# Antibody mutations at the surface of a RelE/ParE family toxin

The target is a bacterial type II toxin-antitoxin system toxin of the RelE/ParE family.

Target sequence: MTKVADKFFSKHKKVYEKFIENIKSYYHFKNPNVDIKAMKSYKNLYRMRINDYRVVYKLVNGEIKIVSVIAVGSRGQIYNDF

Starting antibody Fv, numbered sequentially along each chain: VH: QVQLQQSDAELVKPGASVKISCKASGYSSNLLPIHWAKQKPEQGLEWIGYIVISFGTTKYNEKFKGKATLTADKSSSTAYMQLNSLTSEDSAVYFCKRDFSPHWGQGTTLTVSS VL: DIQMTQSPASLSVSVGETVTITCRASENVGRRLAWYQQKQGKSPQLLVYAVSYLADGVPSRFSGSGSGTQYSLKINSLQSEDFGSYYCQHEDKNILTFGGGTRLEIK

None of these antibodies has been made or assayed, and every structure and binding effect is a prediction.

## CDR-H3 and the surrounding loops

The first step builds heavy-chain F100Y with light-chain E91Y from the starting design, the initial incumbent, and yields a weaker predicted binder. Phe100, in CDR-H3, rests against target Ile23, Lys24, Tyr27 and Ile64; tyrosine keeps the isoleucines but trades the others for His28. In CDR-L3, Tyr91 still touches target Lys24 and Phe29 but cannot reproduce the glutamate's salt bridge to Lys24.

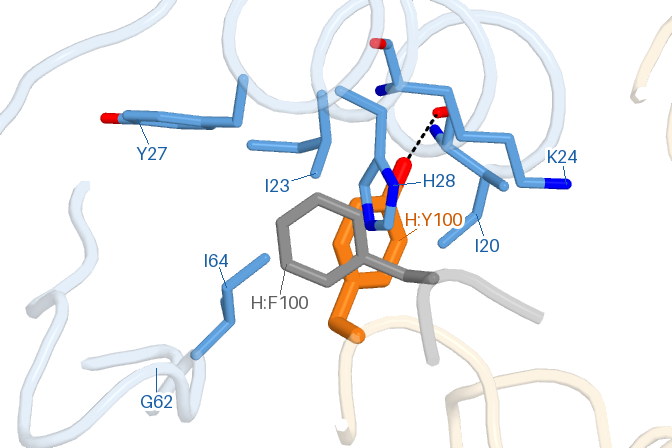
Heavy-chain F100Y near target Ile23, Lys24, Tyr27 and Ile64, with the old side chain gray, the new one orange and target residues blue. Each close-up shows one of several predicted models, with close polar atoms joined by dashes; only those that persist from model to model count as bonds in the text.

Heavy-chain P33V with light-chain Y53N is expected to impair binding. In CDR-H1, Pro33 grazes target Tyr16 and Ile20, whereas valine makes no lasting contact, and nearby Leu31 loses its backbone hydrogen bond to Tyr16. In CDR-L2, asparagine scarcely reaches target Lys30, against which Tyr53 lies.

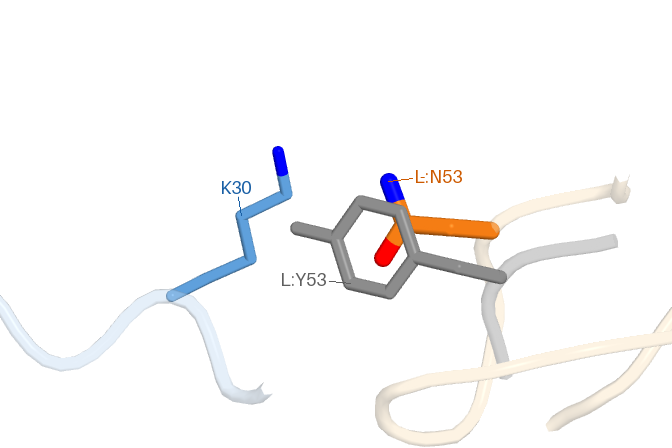
Light-chain Y53N beside target Lys30.

With light-chain Y53D and K93M, predicted affinity worsens. Asp53 forms a salt bridge with target Lys30, while position 93 only brushes Glu21 before and after. Heavy-chain Leu31 loses packing against target Met1 and Tyr16, so the new charge pair may not offset losses elsewhere.

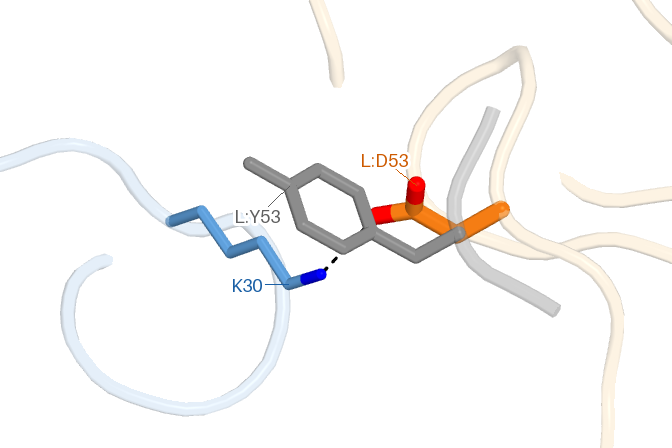
Light-chain Y53D beside target Lys30.

The light-chain Y53F variant is predicted to bind about as well as the incumbent and is not retained. Phenylalanine lies against target Lys30 as tyrosine does, suggesting that the hydroxyl contributes little.

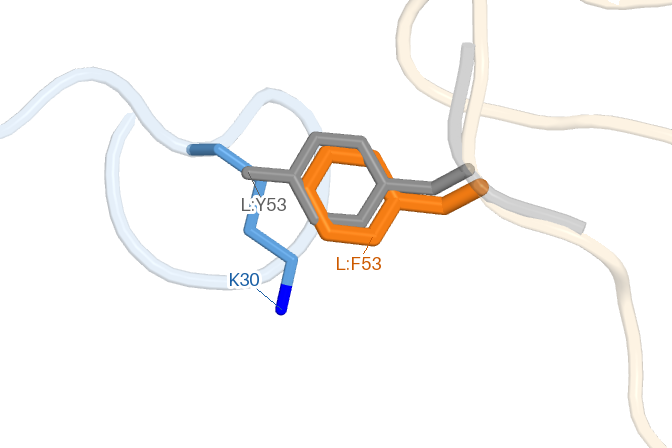
Light-chain Y53F beside target Lys30.

## The heavy-chain loops and light-chain framework

Heavy-chain F55S with light-chain R32I is predicted to impair binding severely. In the incumbent, Phe55 of CDR-H2 covers target Asp6, Phe9, Ser10 and Tyr16, and Arg32 of CDR-L1 leans on Phe29. The variant cannot be placed reliably, so its contacts are unknown, although serine is presumably too small to replace the ring.

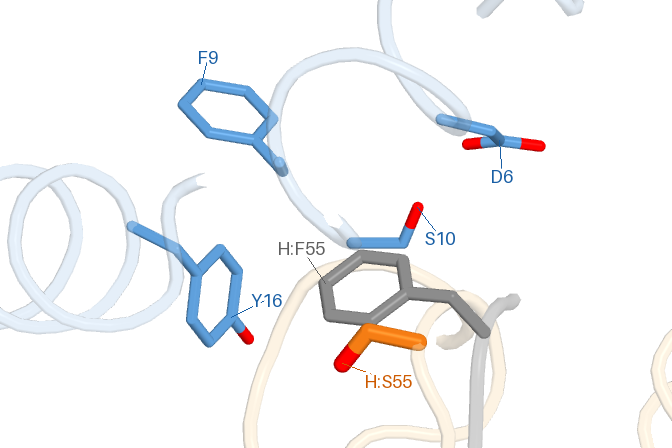
Heavy-chain F55S, overlaid on the incumbent's pose, near target Asp6, Phe9, Ser10 and Tyr16.

With heavy-chain L31I and light-chain Y49R, predicted affinity improves, and this variant becomes the incumbent. Ile31 keeps the backbone hydrogen bond to target Tyr16 but packs against Ile64 instead of Met1, Phe9, Tyr16 and Ile66. In the framework, Tyr49 lies against target His28 and Lys30; arginine keeps His28 and hydrogen-bonds to its backbone, despite the like charge of Lys30 nearby. Heavy-chain Ser29 and light-chain Asn94 also gain hydrogen bonds, to the backbones of target Ile64 and Glu17 respectively. This step cannot apportion the credit.

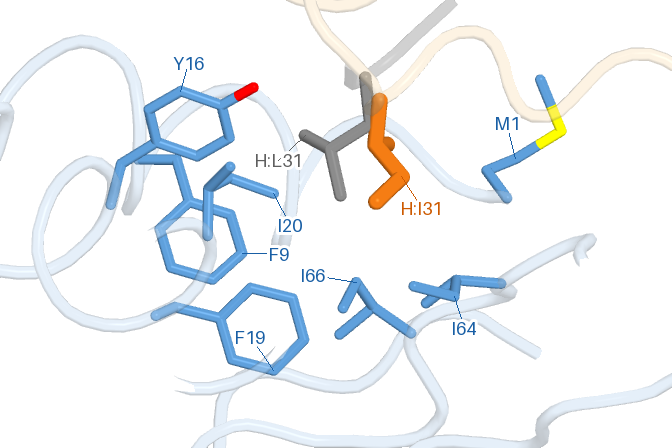
Heavy-chain L31I among target Phe9, Tyr16, Ile64 and Ile66.

Built from this incumbent, the light-chain R49Y and N94G variant is the weaker predicted binder. Tyr49 gives up the hydrogen bond to target His28. In CDR-L3, glycine loses Asn94's packing against target Ile20 and its hydrogen bonds to Lys24 and the Glu17 backbone.

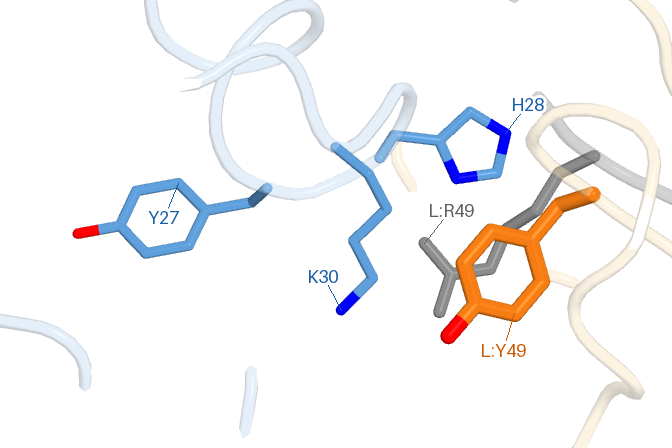
Light-chain R49Y near target Tyr27, His28 and Lys30.

## The CDR-H3 and CDR-H2 contacts

Heavy-chain F100G with S101Y is expected to weaken binding greatly. Phe100 here occupies a largely hydrophobic site formed by target Ile23, Lys24, Tyr27, His28, Leu59, Gly62 and Ile64, which glycine all but vacates. Tyr101 merely skims His28 and loses the serine's hydrogen bond to the Gly62 backbone, so an adjacent ring appears to be no substitute.

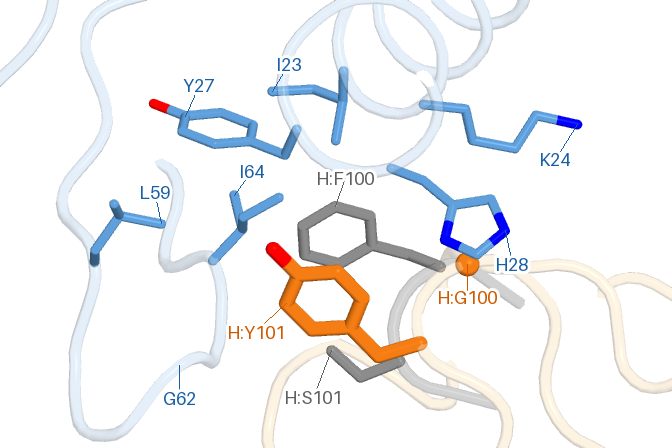
Heavy-chain F100G and S101Y near target Ile23, Tyr27, His28, Gly62 and Ile64.

With heavy-chain F100Y alone, predicted affinity falls. Tyrosine retains only target Tyr27 and Ile64, and light-chain Asn94 loses its hold on Glu17 and Ile20. The added hydroxyl is plausibly awkward to accommodate in this largely nonpolar site.

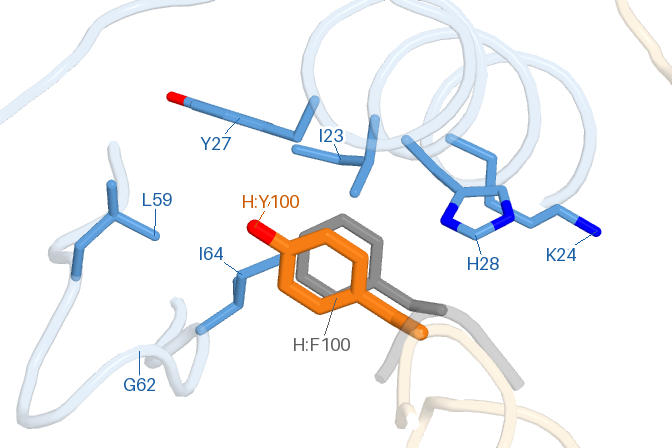
Heavy-chain F100Y among target Ile23, Tyr27, Leu59 and Ile64.

The variant carrying heavy-chain F55N and light-chain R31Y is modelled as weaker than the incumbent. Asn55 stays against target Asp6 and Phe9 but exchanges Tyr16 for Ser10, presumably complementing the aromatic patch less well. In CDR-L1, Tyr31 loses the arginine's hydrogen bond to the target Lys30 backbone and hardly meets Phe29.

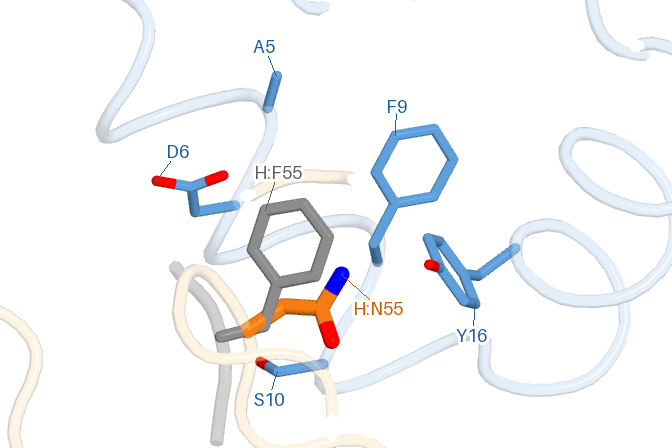
Heavy-chain F55N near target Asp6, Phe9, Ser10 and Tyr16.

Heavy-chain R98N with light-chain K93Y is predicted to reduce affinity. Neutral Asn98 forfeits the CDR-H3 salt bridge to target Glu63, while Tyr93, like the lysine, makes only glancing contact with Glu21. CDR-H1 also changes its contacts, with heavy-chain Ser29 and Ile31 releasing target Ile64.

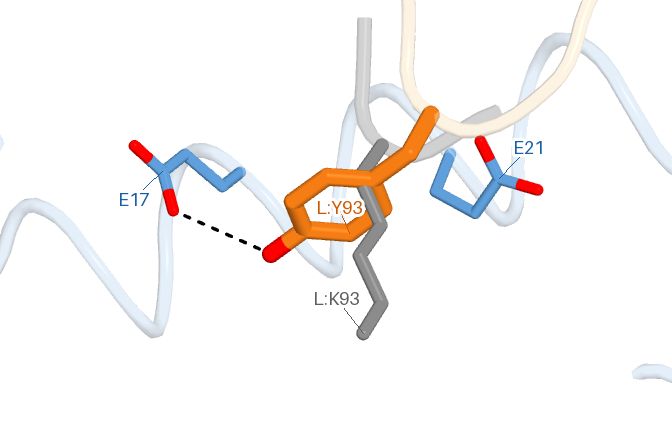
Light-chain K93Y near target Glu17 and Glu21.

## The light chain near target His28 and Phe29

With light-chain R31N, predicted affinity rises, and the mutation joins the incumbent. Asparagine hydrogen-bonds to the backbone of target Phe29 rather than Lys30, and heavy-chain Pro33 gains packing against Tyr16. A short, neutral donor may suit a surface bearing a lysine better than a long, positive one.

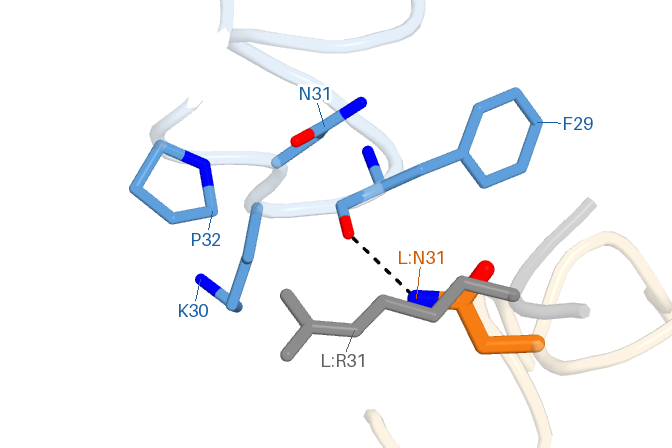
Light-chain R31N near target Phe29 and Lys30.

Reverting light-chain position 49 alone, as R49Y, gives a weaker predicted binder. Both side chains lie against target His28, so direct contacts do not explain the difference, although light-chain Asn31 loses its hydrogen bond to Phe29. The comparison supports a contribution from Arg49 itself.

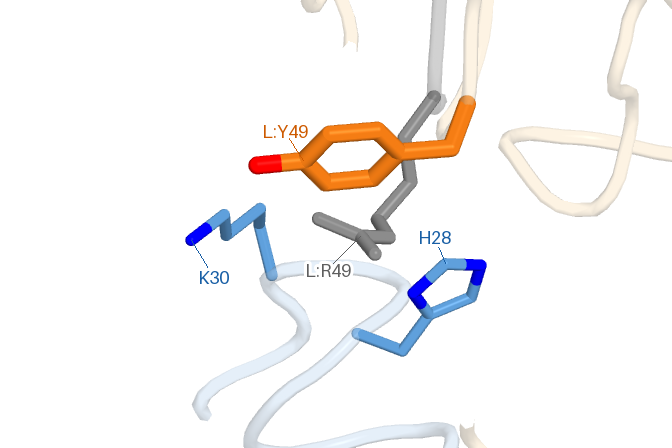
Light-chain R49Y near target His28 and Lys30.

## CDR-H1 and CDR-H3 around target Ile64

Heavy-chain L32G with R98N is expected to impair binding greatly. Leu32 only grazes target Tyr16 and Ile20, and glycine keeps just a trace of the Tyr16 contact. Asn98 again abandons Glu63, and heavy-chain Ser29 and Tyr50 lose their hydrogen bonds to target Ile64 and Glu17. Glycine may loosen CDR-H1, compounding the lost salt bridge.

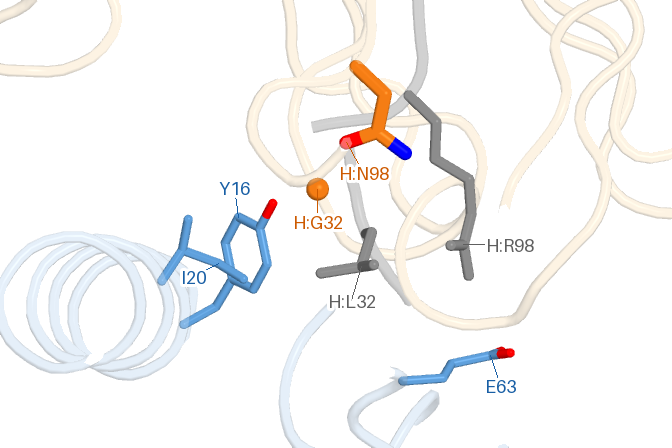
Heavy-chain L32G and R98N near target Tyr16, Ile20 and Glu63.

When heavy-chain F100Y and light-chain E91Y are applied to the present incumbent, predicted affinity drops sharply. Tyr100 keeps most of the phenylalanine's neighbors, exchanging target His28 for Leu59. Target Lys24, however, loses both its salt bridge to Glu91 and its hydrogen bond to light-chain Asn94, which may leave its charge poorly compensated.

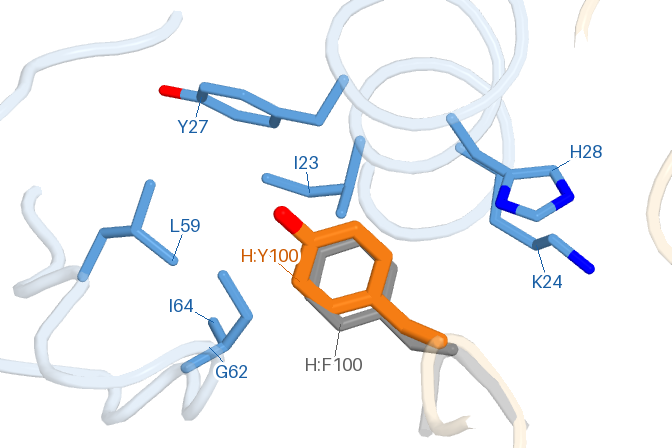
Heavy-chain F100Y among target Ile23, Tyr27, His28, Leu59 and Ile64.

The variant with heavy-chain L32M and light-chain Y53K is the stronger predicted binder and replaces the incumbent. Met32 packs against target Ile20 and Ile64, where leucine makes little contact, while Lys53 lets go of Lys30 and finds no steady partner. Heavy-chain Phe55 also gains a backbone hydrogen bond to target Ser10. The longer, flexible methionine is a plausible source of the gain, but neither mutation is examined alone.

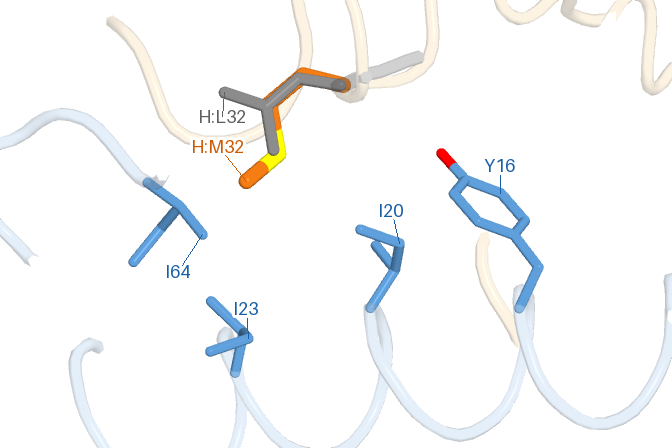
Heavy-chain L32M near target Tyr16, Ile20, Ile23 and Ile64.

Heavy-chain S29L with F100V is predicted to weaken binding severely. Leu29 lacks the hydroxyl that bonds to the target Ile64 backbone, and the smaller Val100 reaches Ile23 and Lys24 but not Tyr27, His28 or Ile64. The antibody shifts on the target, and heavy-chain Ile31 and Met32 also leave Ile64.

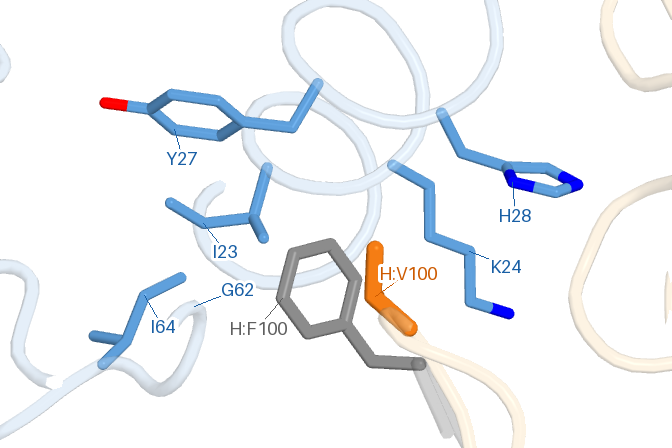
Heavy-chain F100V near target Ile23, Lys24, Tyr27, His28 and Ile64.

## The interface as a whole

The best design carries heavy-chain L31I and L32M with light-chain R31N, Y49R and Y53K. It is predicted to bind far better than the starting antibody, with a confidently modelled interface.

Final sequence: VH: QVQLQQSDAELVKPGASVKISCKASGYSSNIMPIHWAKQKPEQGLEWIGYIVISFGTTKYNEKFKGKATLTADKSSSTAYMQLNSLTSEDSAVYFCKRDFSPHWGQGTTLTVSS VL: DIQMTQSPASLSVSVGETVTITCRASENVGNRLAWYQQKQGKSPQLLVRAVSKLADGVPSRFSGSGSGTQYSLKINSLQSEDFGSYYCQHEDKNILTFGGGTRLEIK

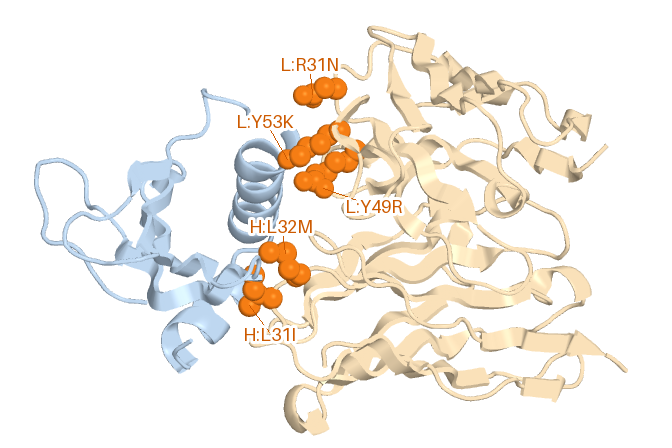
The final complex, with the target pale blue, the antibody pale orange and side chains that differ from the start as orange spheres.

The predictions favor close hydrophobic packing from the heavy chain. Phe100 fills the site between target Ile23, Tyr27 and Ile64, Phe55 covers Phe9 and Tyr16, and Ile31, Met32 and Pro33 together span Tyr16, Ile20, Ile64 and Ile66. Tyrosine at position 100 is disfavored even alone, and every variant with a smaller residue at 100 or 55 fares worse, though always alongside another mutation.

Around this core, the models favor keeping the charge pairs: heavy-chain Arg98 with target Glu63, and light-chain Glu91 and heavy-chain Asp99 with Lys24. Small polar side chains suit heavy-chain 29 and light-chain 31 and 94, where they bond to the target backbone, and arginine is preferred over tyrosine at light-chain 49. Direct contact between light-chain 53 and target Lys30 appears dispensable. Overall, the predictions argue against emptying the aromatic sites, removing the salt bridges or replacing these small hydrogen-bonding residues with glycine or bulky groups.